# Tuning a minibinder against an Arthrobacter protein

The target was an unannotated protein from Arthrobacter sp. H5, or possibly one domain of it: MGSNKPRNERVRKGPAKCRVCNKALVTAQERTLGHCHACPVDRDEHTFGALRQWRLELSRERQVPAYIICTDATLLAIAEQKPDSLDALASIPGIGPAKLTEFGEELLDVVRAQS

The starting design was a 94-residue minibinder: SLEELKEAIEEVINSGLSAKELRKILLFLMANYYSEMRGESTIKVYHRKKKELANASKEELKGKLEQIKKELSDKMSASTINEMEEFIKDFLNQ

Computed backbone of the complex, before any changes:
């Protein structure tokens, strides 16, 4: 399974600094959101948790690894932007045409349920 | 970009990654590539390719990675190309 420690201090090219505290962003999750974990900018945690639960249940039902459905980076972006339409969802990195068709309505349903 | 994705795949091929790790990367790439290029369910493509790769050796997995690198094209959405690139970079940096 994906290893996490000892990879706490990775450097990525481009603007990878927290928009709140200006420190370097370490994880892919932080870089996707544009803020470090210590500097949450909204209540994305509930929506992100619901999206991860949806992915887990679908992963078990369809017998596929979670990352085949959607990566955490994609789910974090969805949780932050809270798209309310397929067009808005299509603008999120990691949502290509196939995934939009395959998962788009379910993703929107999860986001709507958290409002 | 497409060129950065191809470079990342080449880095995977030349890495010391295990066959299990190579298989995960390859299945991710295949599931997203073929689903987009053929309009197929990502889940269905995954299952089909998993069966095809069930007994693949490390060398066969590297060969398949070379093949998909050559097949990648600008016809794929920028969103999917970026997702593939980020997945590989995260994998190599973990």
């Amino acid at each position: 399974m994906g290893s996490n420690k000892p990879r706490n201090e990775r450097v990525r090219k481009g603007p990878a600094k927290c928009r709140v505290c200006n420190k370097a962003l370490v994880t892919a999750q932080e870089r996707t959101l544009g803020h470090c974990h210590a500097c949450p900018v909204d209540r994305d945690e509930h929506t992100f948790g619901a999206l991860r639960q949806w992915r887990l249940e679908l992963s078990r039902e369809r017998q596929v690894p979670a990352y085949i459905i959607c990566t955490d980076a994609t789910l974090l972006a969805i949780a932050e932007q809270k798209p309310d339409s397929l067009d808005a969802l299509a603008s999120i990195p990691g949502i290509g045409p196939a995934k939009l068709t395959e998962f788009g309505e379910e993703l929107l349903d999860v986001v709507r349920a958290q409002s | 970009s497409l060129e950065e994705l191809k470079e990342a795949i080449e880095e995977v091929i030349n890495s010391g990654l295990s066959a299990k790790e190579l298989r995960k990367i390859l299945l991710f790439l295949m599931a997203n590539y073929y689903s987009e290029m053929r309009g197929e369910s990502t889940i269905k493509v995954y299952h089909r390719k998993k069966k095809e790769l069930a007994n693949a050796s490390k060398e066969e997995l590297k060969g398949k990675l070379e093949q998909i690198k050559k097949e990648l094209s600008d016809k794929m959405s920028a969103s999917t190309i970026n997702e593939m690139e980020e997945f590989i970079k995260d994998f190599l940096n973990q």

All structures and binding changes described here came from computation, and none was checked by experiment.

The site was largely helical. Target residues Val64, Pro65, Tyr67, Ile68 and Phe103 offered nonpolar surface, Lys99 and Glu102 supplied charges, and a loop around Gly94 exposed backbone groups for hydrogen bonding. The binder met them mainly with helices 2, 3 and 5. Each trial made one or more replacements in the parent, the best design up to that point.

## Trial 1: L92Q

The predicted affinity with L92Q roughly equalled the parent's. Neither leucine nor glutamine at this helix 5 position made steady contact with the target. Elsewhere, binder Glu83 gained a hydrogen bond to target Thr74 while binder Ser79 lost one to the target's Gly94 backbone. The replacement was not kept.

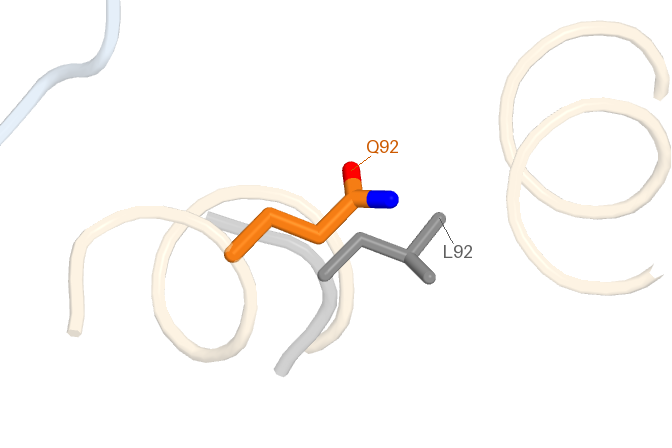
L92Q, with the old side chain gray and the new one orange; target residues, blue in other close-ups, are too distant to appear. The close-ups each come from a single predicted structure, whose polar contacts are dashed; the text goes by what most predictions agree on, which may be fewer bonds.

## Trial 2: F28Y

F28Y was expected to leave affinity intact. In binder helix 2, Phe28 lay against target Tyr67 and Thr71, whereas tyrosine kept only the Tyr67 contact. The shared aromatic ring probably did the useful work, with the hydroxyl adding little. The parent stayed.

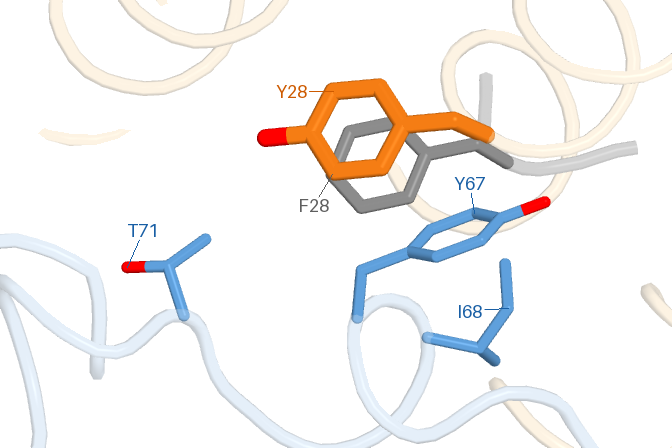
F28Y beside target Tyr67, Ile68 and Thr71.

## Trial 3: Y46L/Q94M

Y46L/Q94M: a far worse binder, by prediction. Tyr46, in binder helix 3, had rested on target Val64, Pro65 and Ile68, while the binder's terminal Gln94 only grazed target Arg7 and Arg10. The variant could not be placed reliably on the target, so its contacts were unknown. Losing the broad tyrosine ring seemed the likelier cause, although the replacements were not separated. Both were dropped.

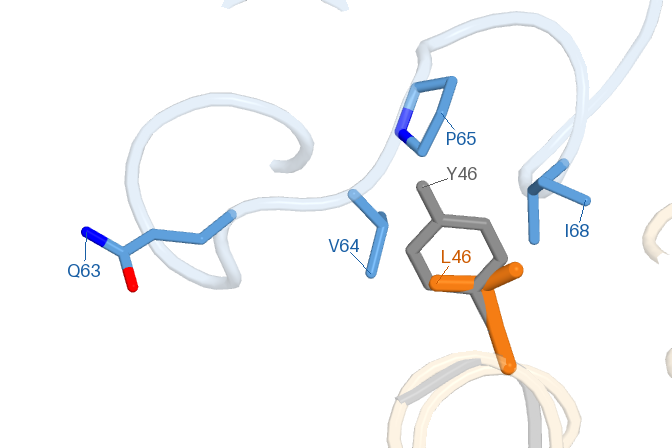
Y46L with target Gln63, Val64, Pro65 and Ile68.

## Trial 4: T42I

The verdict on T42I was a predicted gain. Thr42, at the start of binder helix 3, had hydrogen-bonded to target Glu102 through both side chain and backbone. Isoleucine kept the backbone bond and packed against target Lys99.

Lysine has a long hydrocarbon stem beneath its charge, which can suit a nonpolar neighbor. That packing apparently outweighed losing the hydroxyl, along with hydrogen bonds from binder Asn32 to target Lys99 and from the binder's Ile43 backbone to target Glu102. Binder His47 also gained a bond to the target's Gln63 backbone. This design became the parent.

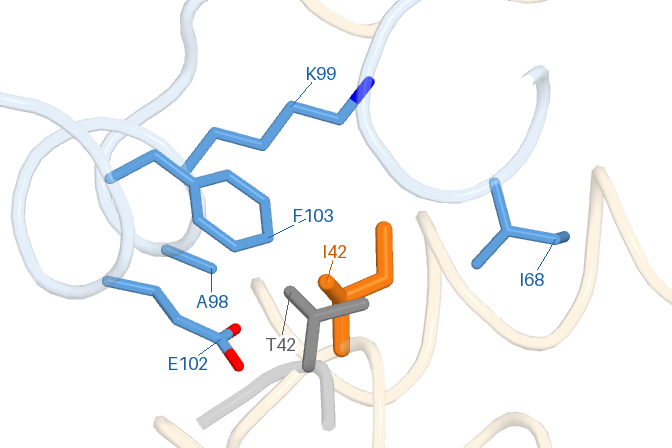
T42I among target Ile68, Ala98, Lys99, Glu102 and Phe103.

## Trial 5: E21K/E36Y

The computed affinity with E21K/E36Y trailed the parent's. Both positions lay in binder helix 2. Residue 21 had no lasting target contact in either form, and residue 36 touched target Pro97 as either glutamate or tyrosine. Other contacts changed, with binder Ala31 leaving target Ile68 and binder Glu83 leaving target Gly94. Removing negative charge may have mattered, but neither replacement could be blamed alone, and neither was kept.

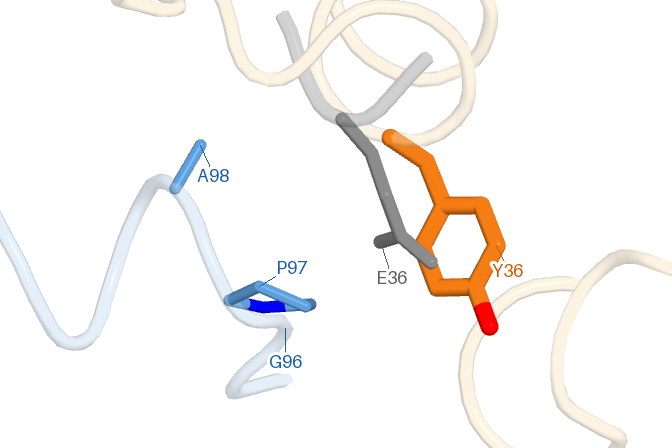
E36Y near target Gly96, Pro97 and Ala98.

## Trial 6: E36D

E36D was expected to lower affinity. Aspartate preserved the charge of binder Glu36 but, being one carbon shorter, scarcely reached target Pro97, and the binder shifted on the target. This suggested that reach mattered here and that charge alone was insufficient. Glutamate stayed.

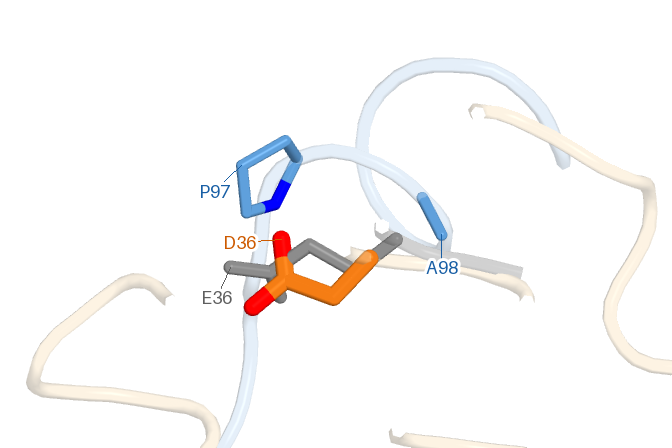
E36D near target Pro97 and Ala98, with the old binder laid onto the new pose.

## Trial 7: S79T

S79T: no real change in modelled binding. Ser79, in binder helix 5, skimmed the target loop from Ile92 to Gly96, and threonine did the same. Its extra methyl group carries the hydroxyl no farther out, which may explain why it engaged the loop no better. The parent was retained.

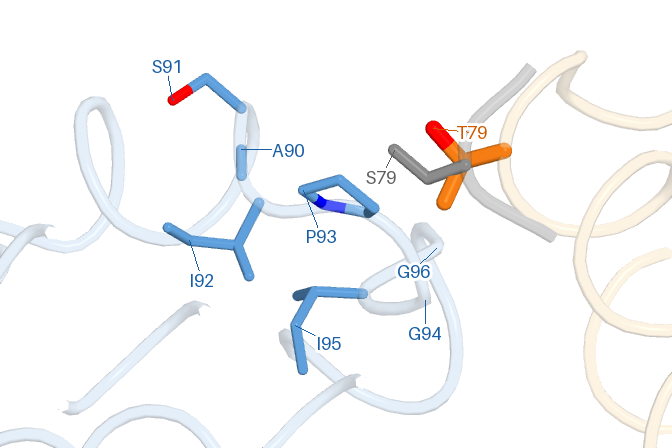
S79T facing target residues Ala90 through Gly96.

## Trial 8: E11H/E83K

For E11H/E83K, the verdict was a large predicted loss. Position 11, in binder helix 1, made no steady contact before or after. Glu83, in helix 5, had formed a salt bridge with target Lys99, hydrogen-bonded to target Thr74 and packed against target Gly94.

The new lysine instead touched target Thr71 and put a positive charge close to Lys99. The binder moved, and its Ala31 and Glu36 lost their packing. Turning attraction into repulsion was the most plausible cause, though E83K was never tried alone. The pair was discarded.

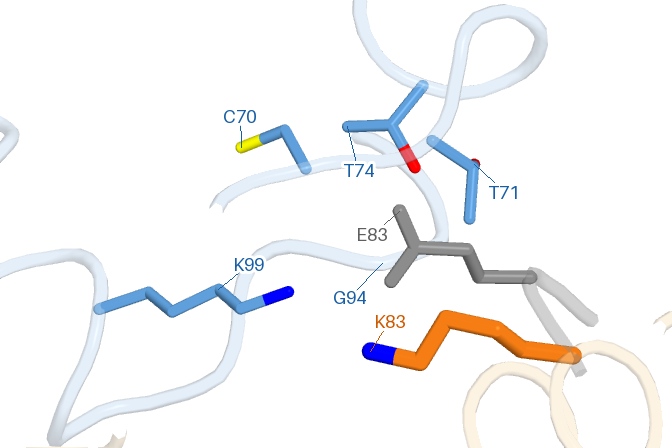
E83K with target Cys70, Thr71, Thr74, Gly94 and Lys99.

## Trial 9: F28I

The affinity predicted for F28I fell below the parent's. Like binder Phe28, isoleucine contacted target Tyr67. It also reached target Ile68, but binder Ala31 lost its own contact with that residue. Since tyrosine had been tolerated here, a flat ring seemed to fit better than a branched aliphatic group. Phenylalanine remained.

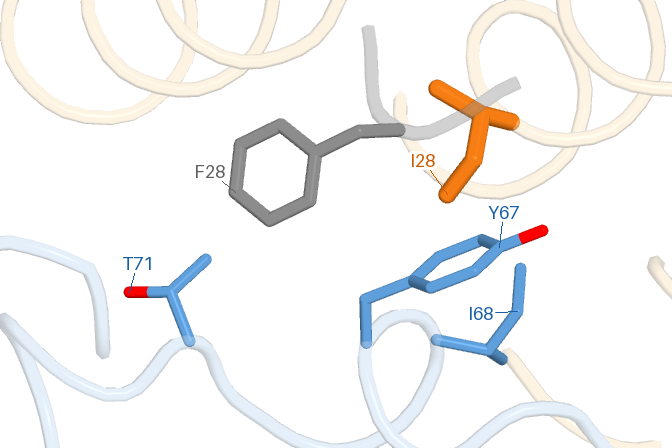
F28I beside target Tyr67, Ile68 and Thr71.

## Trial 10: L17F

L17F was expected to leave affinity about where it was. This binder loop position had no stable target contact with either side chain, so the ring apparently had nothing to work with. Binder Ala31 and His47 each lost a contact without evident cost, a warning against explaining outcomes by such changes alone. The replacement was set aside.

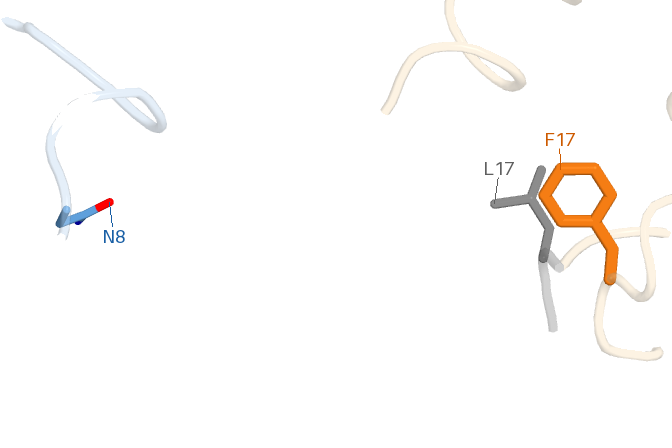
L17F with target Asn8.

## Trial 11: S79N/E86D

S79N/E86D: a better binder, according to the prediction. Both replacements lay in binder helix 5. Where Ser79 had only brushed the target loop, Asn79 hydrogen-bonded to the backbone of target Ala90, Ile92 and Ile95. An amide reaches farther than a serine hydroxyl and has separate donor and acceptor groups, a good match for exposed backbone.

Binder Glu86 had lacked a steady partner, but Asp86 settled against target Thr27 and Ala28 and hydrogen-bonded to the backbone of target Ala28 and Gln29. Either replacement could have contributed. Both joined T42I in the new parent.

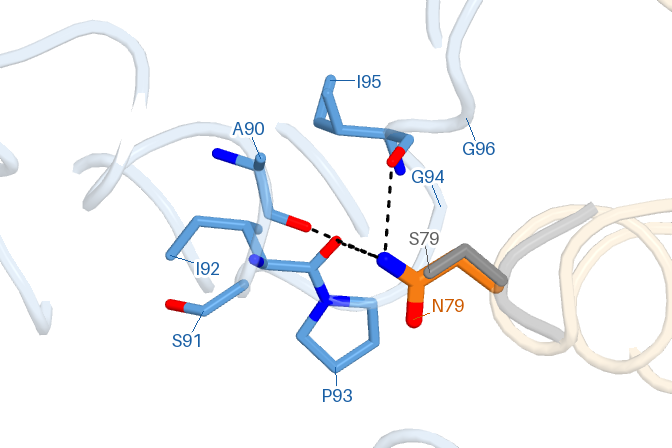
S79N facing target Ala90 through Gly96, with the old binder laid onto the new pose.

## Trial 12: Y46I

The modelled affinity with Y46I trailed far behind the parent's. Isoleucine still touched target Val64 and Ile68 but lost the tyrosine's contact with target Pro65, and binder His47 no longer packed against target Gln63. Aromatic rings often stack well on proline, and a smaller side chain probably could not span this patch. This single replacement also strengthened the suspicion that Y46L had hurt in trial 3. Tyr46 stayed.

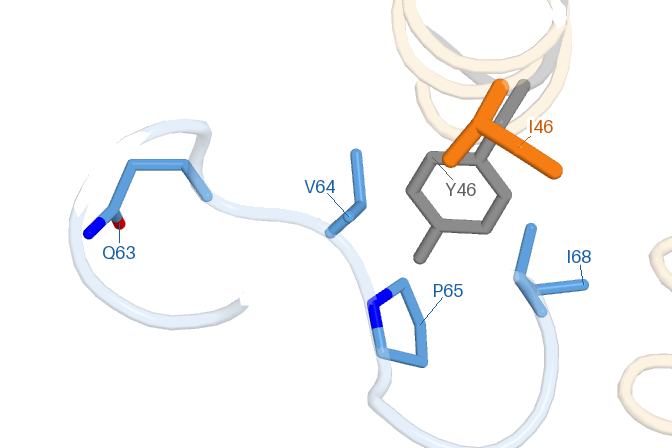
Y46I with target Gln63, Val64, Pro65 and Ile68.

## Trial 13: K24M

K24M was expected to preserve affinity. Lys24, in binder helix 2, leaned on target Tyr67. Methionine did likewise and added a hydrogen bond through its backbone, without a clear benefit. A long, flexible side chain seemed sufficient, charged or not. The parent was unchanged.

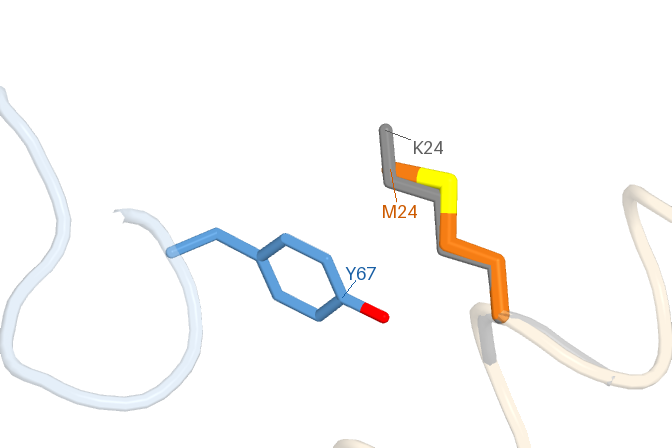
K24M against target Tyr67.

## Trial 14: F87D

The verdict on F87D was a predicted loss. Phe87, in binder helix 5, had packed against target Tyr67, whereas aspartate lost that contact and only grazed target Thr71. A small, charged group was probably a poor substitute beside an aromatic surface, since it covers little and is costly to shield from water. It was rejected.

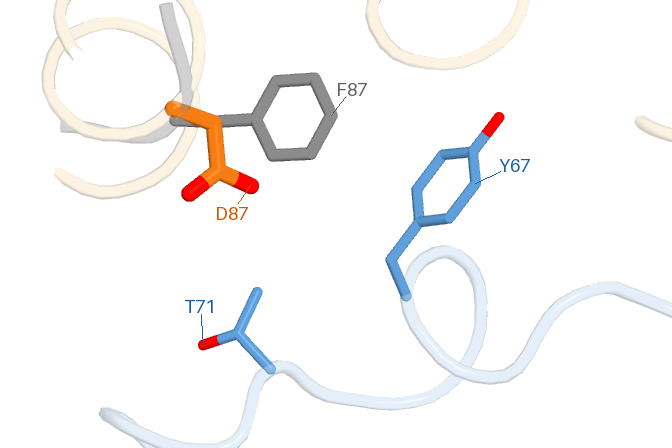
F87D near target Tyr67 and Thr71.

## Trial 15: N82A

The computed affinity with N82A about matched the parent's. Trimming Asn82 in binder helix 5 removed its contact with target Ala28, while binder Asn79 gained packing against target Pro93. Either the lost contact was worth little or the new one offset it. Asn82 was retained.

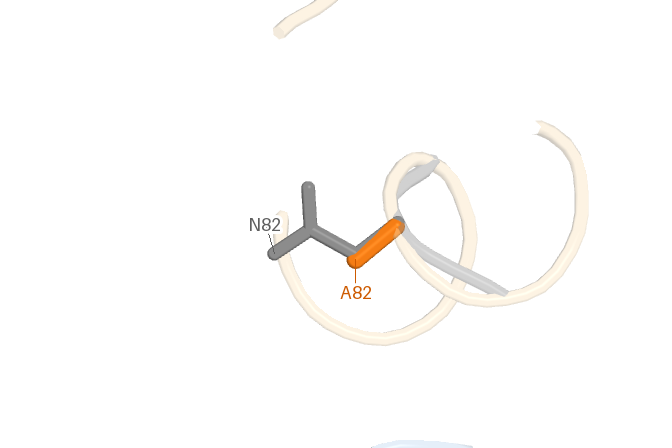
N82A, with the old binder laid onto the new pose and no target residue near enough to draw.

## Trial 16: S1G

S1G was expected to make little difference to affinity. The binder's first residue made no persistent target contact as serine or glycine, so there was apparently nothing to lose by removing its side chain. The replacement was not carried forward.

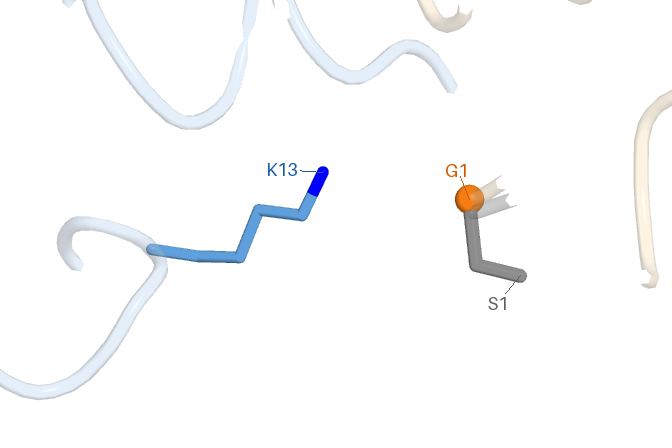
S1G with target Lys13.

## Trial 17: M30Y

M30Y: essentially no change in predicted binding. Although it belonged to binder helix 2, position 30 did not engage the target with either side chain. Nearby, binder Asn32 regained its hydrogen bond to target Lys99 with no evident benefit. Methionine stayed.

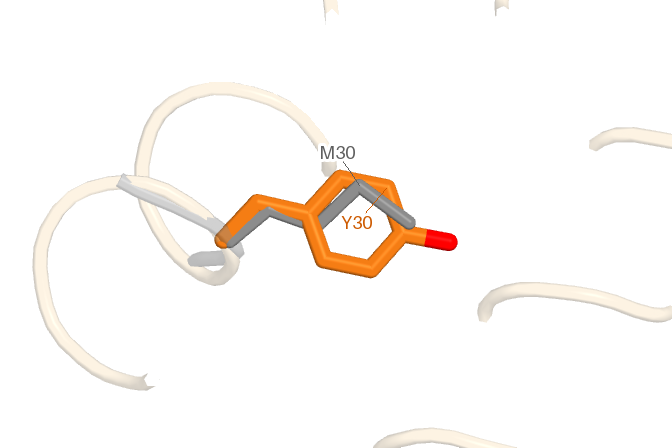
M30Y, with no target residue close enough to show.

## Trial 18: D86M

For D86M, the computed verdict was neutral. Methionine gave up binder Asp86's packing and hydrogen bonds at target Thr27 to Gln29 and only brushed target Ala73. Meanwhile, binder Asn79 gained packing against target Pro93 and a backbone-to-backbone bond with target Gly94. This hinted that Asn79 mattered more in trial 11, although its new contacts could have masked a loss. The parent kept Asp86.

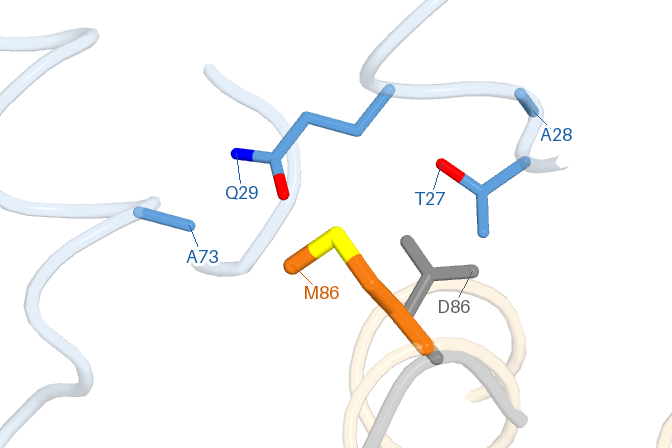
D86M with target Thr27, Ala28, Gln29 and Ala73.

## Trial 19: L27Q/N32E

The predicted affinity with L27Q/N32E fell short of the parent's. In binder helix 2, Gln27 lost leucine's faint contact with target Ile68, while Glu32 turned a glancing contact with target Lys99 into a salt bridge. Binder Ile42 traded target Ala98 and Lys99 for Ile68 and Phe103, and binder Ala31 left target Ile68.

The new bridge may have disturbed useful packing, or glutamine may have supported the helix less well than leucine. The trial could not distinguish these possibilities, and both replacements were dropped.

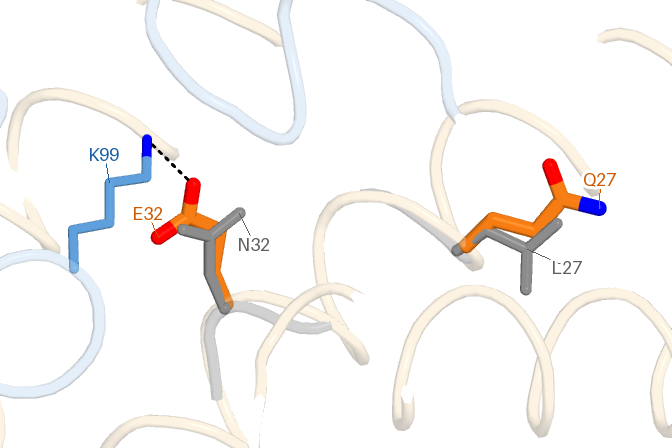
L27Q/N32E with target Lys99, the old binder laid onto the new pose.

## The final design

The best design was T42I/S79N/E86D, from trial 11, and it was predicted to bind far better than the start, with a confidently modelled interface.

Its sequence was: SLEELKEAIEEVINSGLSAKELRKILLFLMANYYSEMRGESIIKVYHRKKKELANASKEELKGKLEQIKKELSDKMSANTINEMEDFIKDFLNQ

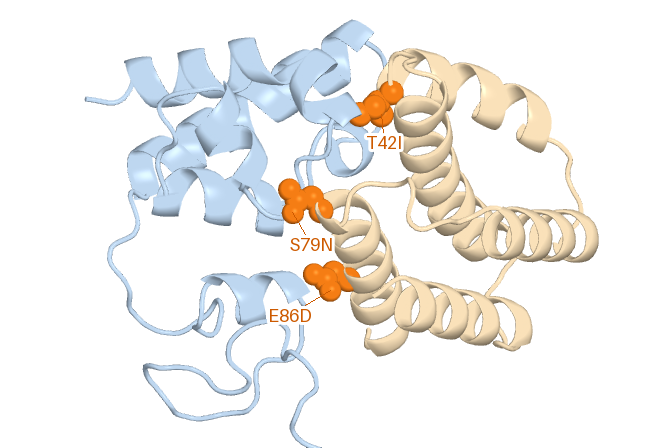
The final complex, with the target pale blue, the binder pale orange and side chains that differ from the start as orange spheres.

## What this target wants from a binder

The predictions favored aromatic rings on the target's nonpolar surface: binder Tyr46 across target Val64, Pro65 and Ile68, and binder Phe28 and Phe87 against target Tyr67. Tyrosine also served at position 28, but isoleucine at 28 or 46 and aspartate at 87 were disfavored, most severely at 46.

Around target Lys99, they favored a nonpolar isoleucine at binder position 42, with its backbone bonded to target Glu102, and glutamate's reach from binder position 36 to target Pro97. Binder Glu83 appeared worth keeping for its salt bridge, and a positive charge there worth avoiding, though that evidence came from a paired replacement. An additional salt bridge did not guarantee improvement.

At the target loop around Gly94, the favored design offered binder Asn79 to the exposed backbone. It arrived together with Asp86, whose position also tolerated methionine. Replacements confined to positions without steady target contacts brought no predicted gain.